The target was the dinitrogenase iron-molybdenum cofactor biosynthesis protein from Bacillota.

Target sequence: MRIAVASEENKVSGHFGHCEGFTIYEVKDRDILGSVFLDNPGHKPGFLPKYLGEQNVDVIITGGMGEKAQALFSENNIKVVVGVQGNIEEAVKEYISGNLKSTGSVCNKHEHSGSCGNH

Starting antibody Fv, numbered sequentially along each chain: VH: EVQLVESGGGLVQPGGSLRLSCAASGLTLSYYSMRWVRQAPGKGLEWVSLIFGSGKTRYADSVKGRFIISRHNSKNILYLQMNSLRAEDTAVYFCARLSPWSPKAVWGQGTAVTVSA VL: DIQLTQSPSFLSASVGDRVTITCRASQGIYNNLAWYQQKPGRAPKLLIYAASTLQSGVPSRFSGSGSGTVFTLTISSLQPEDFATYYCQQTKSPSWTFGQGTKLEIK

Predicted complex (target, then binder):
């Protein structure tokens, strides 16, 4: 299983489209085998869901992602977990233990739907 | 084929300045994190600086406030502006990047910088 | 910062020998460890990445093992072209760090 975390330093980024990049964790039998840092390529729109899907990413973890972007990830067979903050490695450990739930987009109804990383 | 070619090295006095260049072919620099790594004579490899595809930068503590990493997107050139140079900055400087989708790096050939009176 | 310590720092060996170089990380890095060979006046050449994956074009006499904090590079039968300096590198952080190097000399 491959889990991508939108990364800013060692923390989960609040915005998947504007992060430094993605840390891709390889997980087997609930153990983290390793990771690789993937630069955010900065392409638009719909590029990231297809790009990560082609790399066999199964899950993306981020602080925020708009509804349109979440739909594009789902079309590429990538599970979306939003509303996450804190250390990237701890987020992955929480996910593989079954303790991490998506809380929905951190973007609220008072902002335009594209302002939280529209891809 | 990806190629990275460094230039701009030379002899400079302590306190002086020098700008290194890394010309890239076979890739678009602004899509990738780019790095400078140096090696002092007879010593090991030391990471110096990084610029992310987003344009954000990081520096080793030994060069913070003195060195500036940057890039020129249309020329596809990475730069390292080195100011307030010290004798301990004497090294061969390499530019490098990670290959997409793997933890393996691609390196240039290096350019030599000598800081001496 | 993730510090890497190699042992030994120097190694004398003969053609045909089996040699092992160890790299120890100051904290767990999973399999995020690469090995390089460097000859004087040249850029480092990647041998192994992800702890044990052999880079394309590298002879099969090179192998890597380990995970977490302790890693090894093994050369099963030394050839004349293998006399060089070897470095480990962690890739867990985008701000790379390297071991101090192991110089492998002809006996």
């Amino acid at each position: 299983m491959r889990i991508a975390v939108a990364s800013e330093e060692n923390k989960v980024s609040g915005h998947f489209g504007h992060c430094e990049g993605f840390t891709i964790y390889e997980v087997k039998d609930r153990d983290i085998l390793g990771s690789v840092f993937l630069d955010n390529p900065g392409h638009k729109p719909g590029f990231l869901p297809k790009y990560l899907g082609e790399q066999n990413v199964d899950v993306i973890i981020t602080g925020g992602m708009g509804e349109k972007a979440q739909a594009l990830f789902s079309e590429n067979n990538i599970k979306v977990v939003v509303g996450v903050q804190g250390n990237i490695e701890e987020a992955v450990k929480e996910y593989i233990s079954g303790n991490l739930k998506s809380t929905g987009s951190v973007c609220n109804k008072h902002e335009h739907s594209g302002s939280c990383g529209n891809h | 084929e990806v190629q990275l070619v460094e230039s701009g090295g030379g002899l400079v006095q302590p306190g002086g300045s020098l700008r290194l260049s890394c010309a890239a072919s076979g890739l678009t620099l602004s899509y990738y994190s780019m790095r400078w790594v140096r090696q002092a004579p007879g010593k090991g490899l030391e990471w110096v600086s990084l610029i992310f595809g987003s344009g954000k930068t990081r520096y080793a503590d030994s060069v913070k406030g003195r060195f500036i990493i940057s890039r020129h997107n249309s020329k596809n050139i990475l730069y390292l502006q080195m100011n307030s140079l010290r004798a301990e900055d004497t090294a061969v400087y390499f530019c490098a990047r990670l290959s997409p989708w793997s933890p393996k790096a691609v390196w240039g050939q290096g350019t030599a910088v000598t800081v001496s009176a | 910062d993730i510090q890497l310590t190699q042992s030994p720092s120097f190694l004398s060996a003969s053609v045909g020998d089996r040699v092992t170089i160890t790299c120890r990380a100051s904290q767990g890095i999973y399999n995020n460890l690469a090995w390089y060979q460097q000859k004087p006046g040249r850029a480092p050449k990647l041998l192994i990445y992800a702890a044990s994956t052999l880079q394309s074009g590298v002879p099969s006499r090179f192998s890597g093992s380990g995970s977490g904090t302790v890693f090894t590079l093994t050369i099963s039968s030394l050839q004349p072209e293998d006399f060089a300096t070897y470095y480990c590198q962690q890739t867990k952080s985008p701000s790379w760090t390297f071991g101090q190097g192991t110089k492998l000399e002809i006996k």

All structures and binding outcomes described here were predicted, not measured.

The first step changed VH Ser33 to Lys and VH Arg58 to Lys, and computed binding went down sharply. In the starting design, the serine had hydrogen-bonded to target Asp39, and the arginine had formed salt bridges with target Glu9 and Glu20. The variant could not be placed reliably on the target. Lysine complements these acids in charge, so the fault may have been geometric: it is much longer than serine and lacks arginine's broad hydrogen-bonding head.

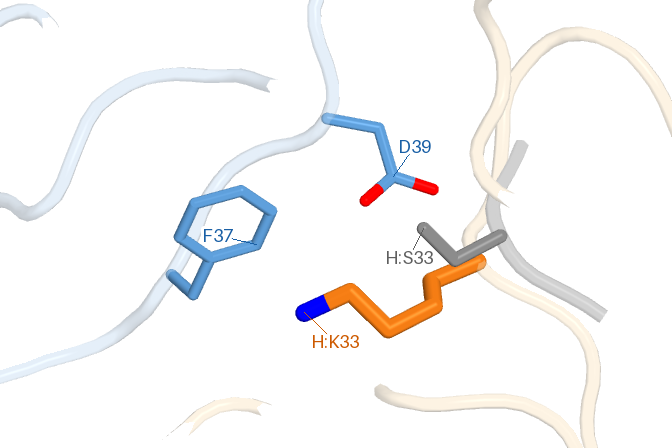
VH Ser33 to Lys beside target Phe37 and Asp39, with the old side chain in gray, the new one in orange and target residues in blue. Only one of the repeated predictions is pictured each time, with dashes for its possible hydrogen bonds; the text counts only contacts that most of the models share.

With the starting design still the parent, VH Tyr32 to Lys, VH Ser33 to Lys and VH Leu98 to Ile gave a far poorer predicted binder. The tyrosine and leucine had only grazed target Asp39 and Phe37, respectively. Again no dependable complex emerged, which cast suspicion on the shared replacement of VH Ser33 without isolating it.

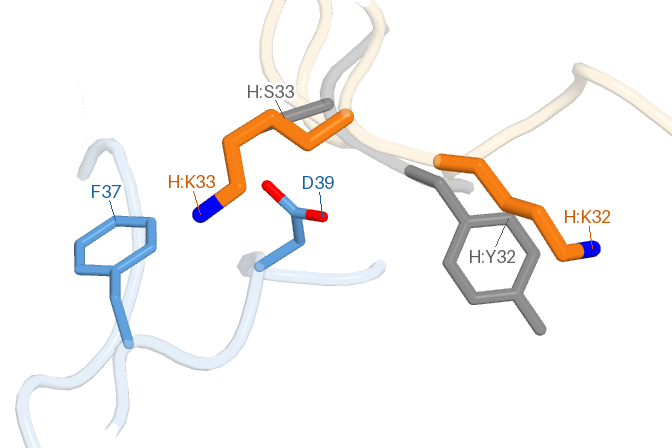
VH Tyr32 to Lys and VH Ser33 to Lys, with target Phe37 and Asp39.

A variant combining VH Ser54 to Ile, VH Lys56 to Arg and VH Trp101 to Phe outperformed the parent in silico and took its place. Where the serine had made little contact, isoleucine packed against target His18 and Asn40. Arginine kept the lysine's salt bridge to target Glu8 and also paired with Glu20, while phenylalanine lay against target Tyr51 and Gln55 as tryptophan had. The added packing and charge pairing plausibly outweighed the loss of the bridge between VH Arg58 and target Glu9.

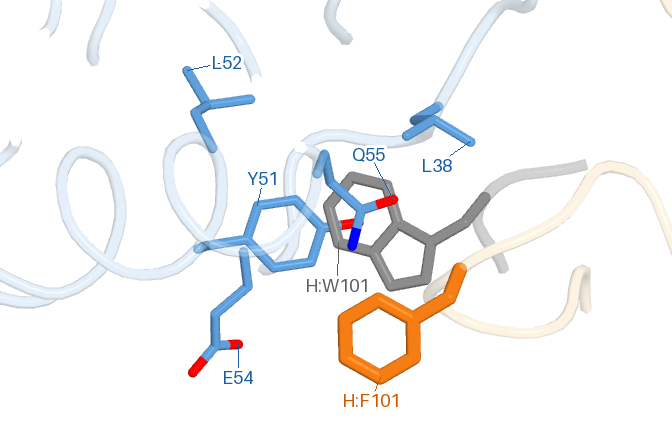
VH Trp101 to Phe, with target Leu38, Tyr51 and Gln55.

VH Ser30 to Leu, VH Tyr31 to Arg and VL Tyr30 to Lys were together predicted to be strongly deleterious. The leucine remained peripheral, and the arginine gained packing against target Pro41, His43 and Phe47. The lysine exchanged tyrosine's hydrogen bond to target Glu89 for a salt bridge but no longer covered Gly34, and VL Asn32 lost its bond to the backbone of target Ser35. A looser fit along this target strand may have cost more than the new contacts returned.

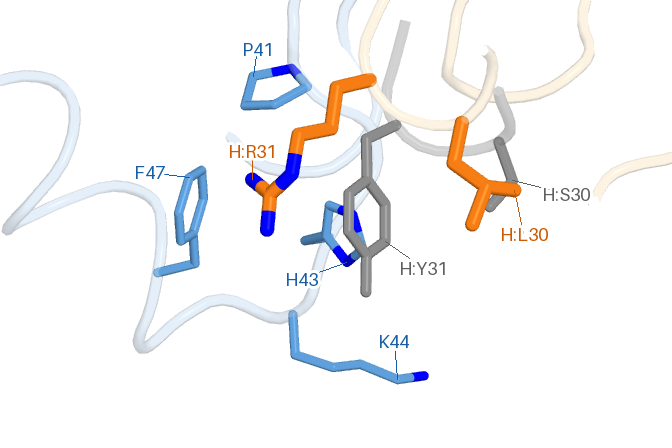
VH Ser30 to Leu and VH Tyr31 to Arg, near target Pro41, His43 and Phe47.

After VH Ser33 to Asp and VH Phe101 to Met, computed binding fell steeply, and no credible bound arrangement was found. Aspartate would have put a negative charge beside target Asp39, the serine's hydrogen-bonding partner, and methionine removed the ring that had rested on target Tyr51 and Gln55. Either could have contributed.

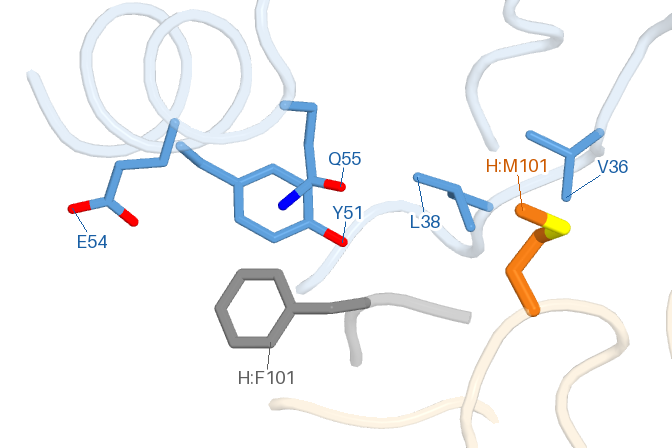
VH Phe101 to Met, laid onto the parent's pose, with target Leu38, Tyr51 and Gln55.

The next step, VL Asn31 to Tyr with VL Pro94 to Leu, produced a better predicted binder, and both replacements were carried forward. The asparagine had scarcely reached target Ser35. Tyrosine packed against target Glu26, Leu33 and Gly34 and hydrogen-bonded to Glu26, while its backbone bonded to that of Leu33. Leucine kept proline's contact with target Phe37, and VH Ile54 and VH Phe101 gained packing elsewhere. The contacts suggested a larger role for the tyrosine, although it was not tested alone.

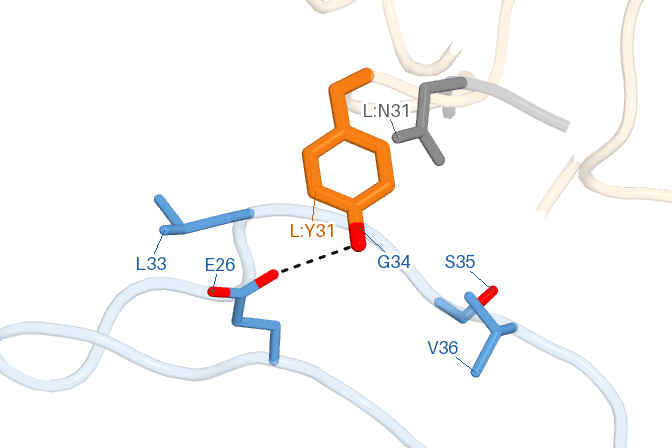
VL Asn31 to Tyr, with target Glu26, Leu33, Gly34 and Ser35.

Changing VL Tyr30 to Leu and VL Tyr31 to Ser made the design underperform by a wide margin in silico. Leucine still lay against target Ile32 and Gly34, but lost Leu33 and had no hydroxyl to offer Glu89. Serine merely brushed the strand. Small gains elsewhere did not compensate, suggesting that the paired tyrosines mattered for both their broad rings and their polar tips.

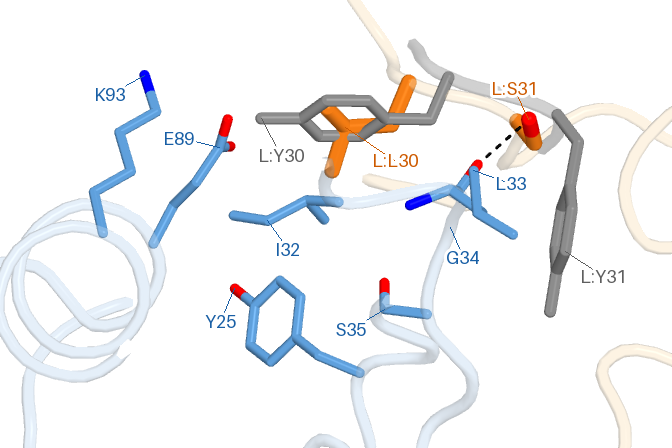
VL Tyr30 to Leu and VL Tyr31 to Ser, with target Ile32, Leu33, Gly34 and Glu89.

VH Tyr32 to Trp, VH Phe101 to Tyr and VL Leu94 to Arg lowered computed binding. The tryptophan gained packing against target Asp39 and Tyr51, and the arginine retained target Phe37 while hydrogen-bonding to Thr23 and the Glu9 backbone. The new tyrosine, however, kept only target Gln55, giving up Ile24, Leu38 and Tyr51. Its hydroxyl may have suited that largely nonpolar patch poorly, or the arginine may have been costly to strip of water.

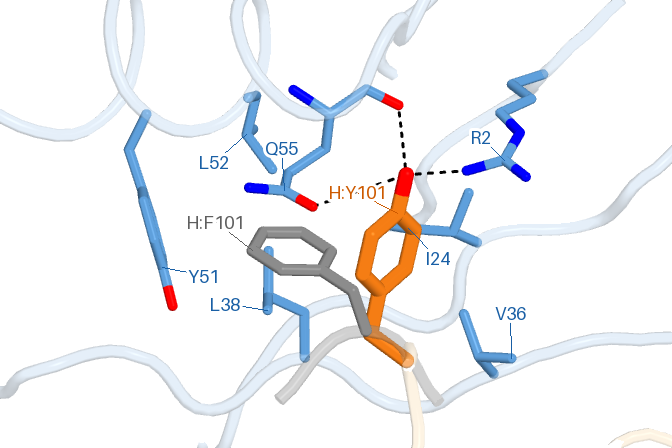
VH Phe101 to Tyr, with target Ile24, Leu38, Tyr51 and Gln55.

Pairing VH Arg56 to Leu with VL Leu94 to Phe yielded a much poorer predicted binder, whose position on the target was uncertain. In the parent, the arginine had bridged target Glu8, Glu9 and Glu20, an acidic cluster to which leucine could offer no countercharge. The larger ring at VL position 94 might also have crowded target Phe37.

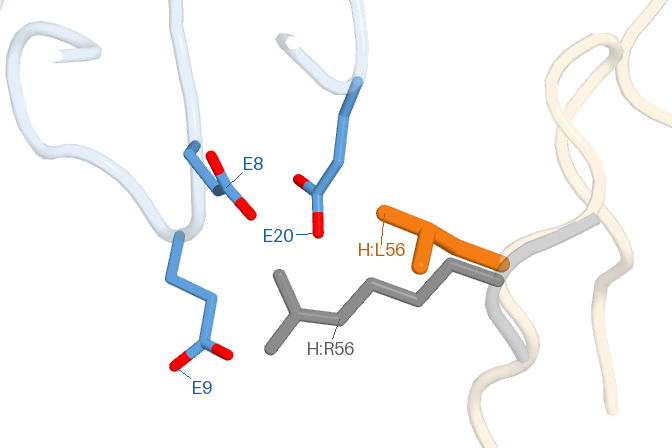
VH Arg56 to Leu, superimposed on the parent's pose, with target Glu8, Glu9 and Glu20.

The combination of VH Tyr31 to Trp, VH Arg56 to Leu and VL Tyr31 to Gln was predicted to be highly deleterious. The tryptophan, like its predecessor, hardly engaged the target. Leucine forfeited the salt bridges to the acidic cluster, and VH Ile54 slipped off target Glu20. Glutamine preserved the backbone bond to target Leu33 but lost the ring's packing and the hydrogen bond to Glu26. Losses on both antibody chains probably contributed.

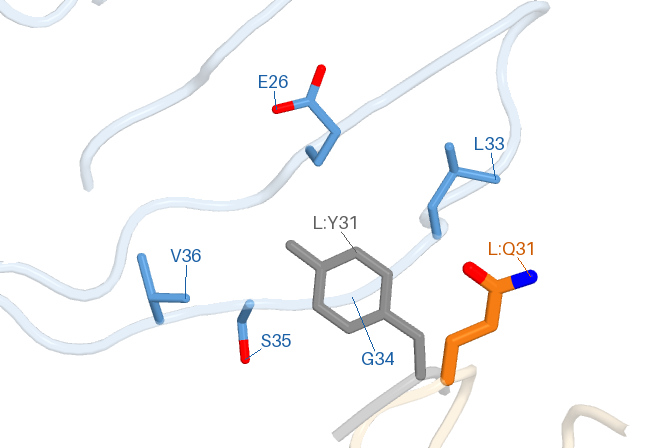
VL Tyr31 to Gln, with target Glu26, Leu33 and Gly34.

With VH Gly53 to Lys and VL Lys92 to Arg, the variant underperformed the parent in silico. The glycine had only skimmed target Asp39, whereas lysine packed against target Pro41 and bonded to its backbone. Arginine maintained the salt bridge to target Glu89. These contacts did not explain the decline.

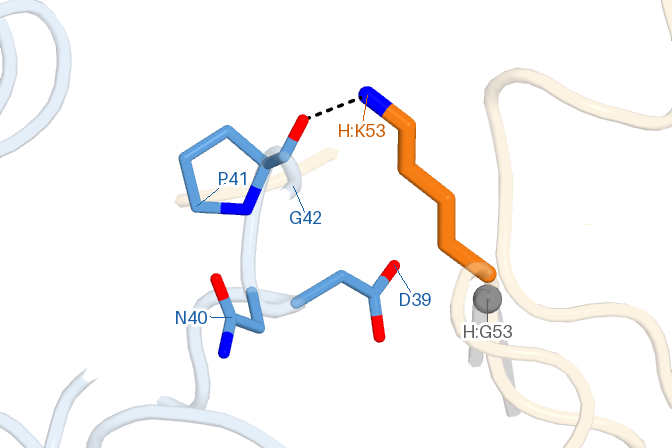
VH Gly53 to Lys, with target Asp39, Asn40, Pro41 and Gly42.

VH Phe52 to His and VH Arg58 to His sent computed binding down. VH His52 retained packing against target Glu20 and Phe37 and added a hydrogen bond to Glu20. VH His58 hydrogen-bonded to target Glu9 and Glu20, but the salt bridge to Glu20 was gone, and VH Phe101 lost target Tyr51. Histidine is mostly uncharged at neutral pH, which probably made it a weaker partner than arginine for this acidic surface.

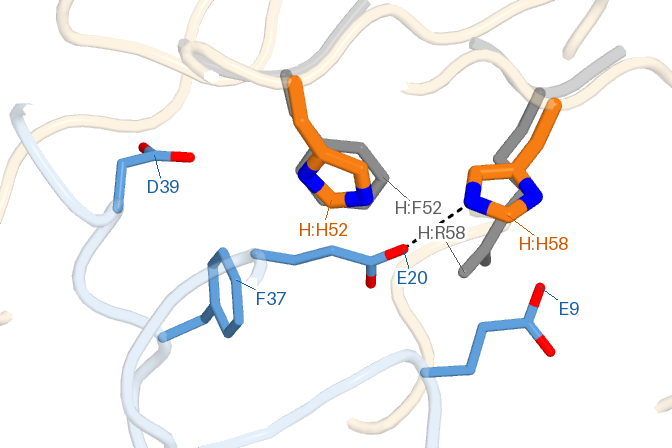
VH Phe52 to His and VH Arg58 to His, with target Glu9, Glu20 and Phe37.

A step comprising VH Tyr32 to Gln, VL Tyr30 to Lys and VL Tyr31 to Gly left a far poorer predicted binder, with no trustworthy model of the complex. The VH tyrosine had been marginal, whereas the VL pair had covered target Ile32 through Gly34 and bonded to Glu89 and Glu26. Removal of that pair was the likelier cause.

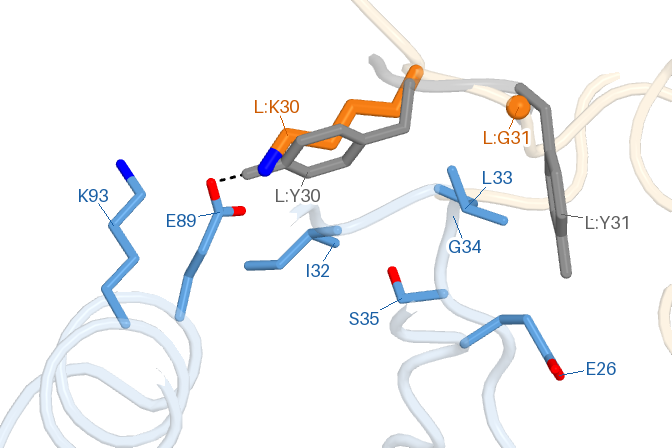
VL Tyr30 to Lys and VL Tyr31 to Gly, with target Glu26, Ile32, Leu33 and Glu89.

When VL Tyr30 to Ser was combined with VL Asn32 to Ile, computed binding dropped greatly and the binding mode became unclear. Serine was presumably too short to span target Ile32 through Gly34 and reach Glu89. Isoleucine lacked the amide of the asparagine that had hydrogen-bonded to the backbone of target Ser35.

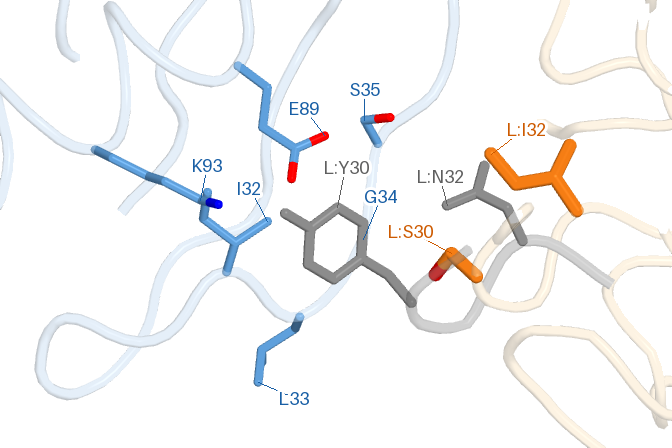
VL Tyr30 to Ser and VL Asn32 to Ile, with target Ile32, Gly34, Ser35 and Glu89.

VH Phe52 to Thr with VL Leu94 to Met was predicted to be deleterious. Methionine packed against target Phe37 as leucine had, but threonine made only glancing contacts where the ring had lain against target Glu20 and Phe37. The lost aromatic surface offered the simplest explanation.

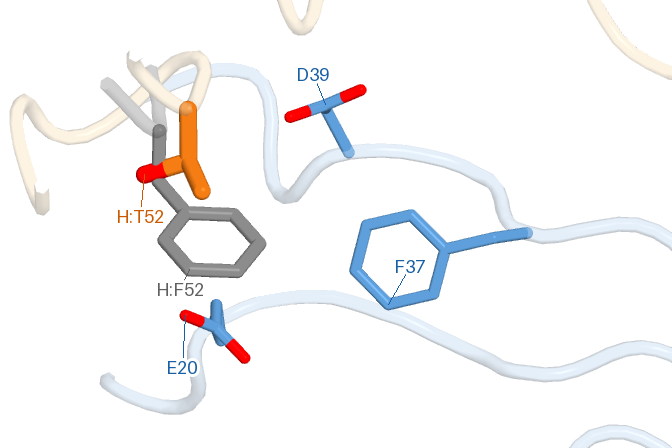
VH Phe52 to Thr, with target Glu20, Phe37 and Asp39.

The variant carrying VH Pro103 to Gly and VL Asn32 to Asp underperformed in silico. Glycine gave up proline's contact with target Val36 and may have loosened the loop. Aspartate kept the bond to the target Ser35 backbone and packed against Gly34, but neighboring VL Tyr31 lost its own contact with that glycine and its hydrogen bond to target Glu26. Either disturbance could have been responsible.

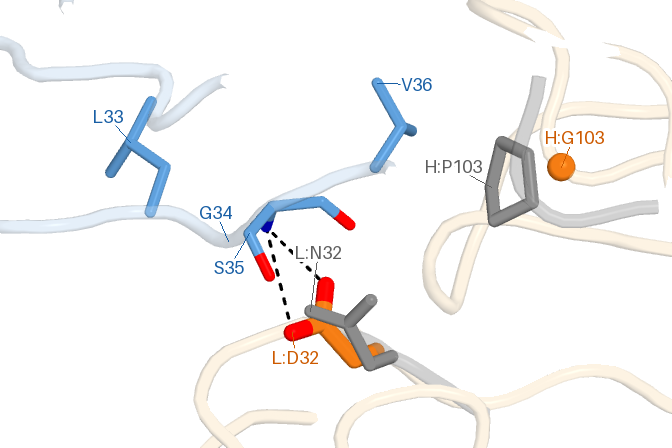
VH Pro103 to Gly and VL Asn32 to Asp, with target Gly34, Ser35 and Val36.

VH Gly53 to Ala and VH Pro100 to Gly were jointly predicted to be beneficial, and both were kept. Neither position made more than slight contact before or after, so the effect was probably indirect, through loop shape. VH Tyr31 gained packing against target Pro41, as did VH Arg56 against target Glu8. VH Phe101 left target Leu38, Tyr51 and Gln55 and met Arg2. The contacts alone did not show why this exchange was favorable.

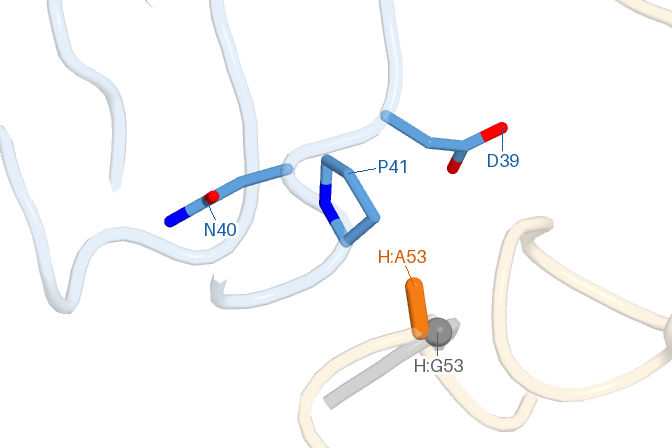
VH Gly53 to Ala, with target Asp39, Asn40 and Pro41.

This design was the best overall, a far better predicted binder than the starting Fv, with a confidently modelled interface. It carried Gly53 to Ala, Ser54 to Ile, Lys56 to Arg, Pro100 to Gly and Trp101 to Phe in VH, and Asn31 to Tyr and Pro94 to Leu in VL.

Final sequence: VH: EVQLVESGGGLVQPGGSLRLSCAASGLTLSYYSMRWVRQAPGKGLEWVSLIFAIGRTRYADSVKGRFIISRHNSKNILYLQMNSLRAEDTAVYFCARLSGFSPKAVWGQGTAVTVSA VL: DIQLTQSPSFLSASVGDRVTITCRASQGIYYNLAWYQQKPGRAPKLLIYAASTLQSGVPSRFSGSGSGTVFTLTISSLQPEDFATYYCQQTKSLSWTFGQGTKLEIK

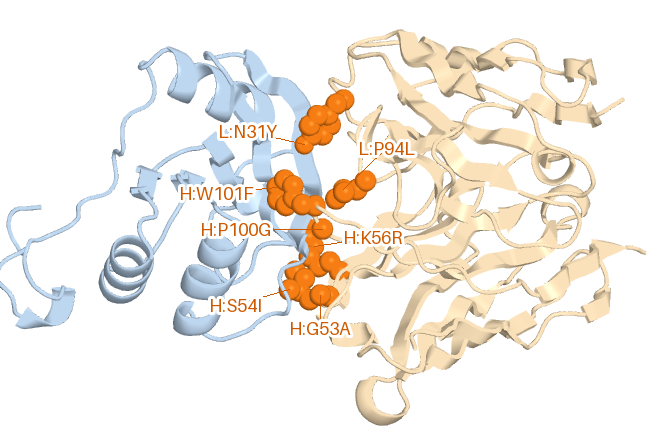
The whole final complex, with the target in pale blue, the antibody in pale orange and side chains that differ from the start as orange spheres.

Because replacements were always made in groups, the preferences of individual positions remained inferences. At the target's Glu8, Glu9 and Glu20 cluster, the predictions favored arginines at VH 56 and 58, supported by a phenyl ring at VH 52 and a nonpolar side chain at VH 54. Along the target strand from Ile32 to Ser35, they favored tyrosines at VL 30 and 31, which covered the strand and bonded to target Glu89 and Glu26, with a neutral amide at VL 32 and a lysine at VL 92 also pairing with Glu89. Target Asp39 was best met by the small hydroxyl of VH Ser33. Nonpolar packing completed the interface, with VH Phe101 on target Ile24 and Val36, VH Pro103 on target Val36 and VL Leu94 on target Phe37, accompanied by small residues at VH 53 and 100.

The predictions disfavored designs that put either charge at VH 33, removed the positive charge at VH 56 or 58, shrank VH Phe52 or gave up VL Tyr30 or Tyr31. Extra contacts at the rim did not rescue such losses. The favored designs kept the charge pairing and aromatic cover, and added packing around them.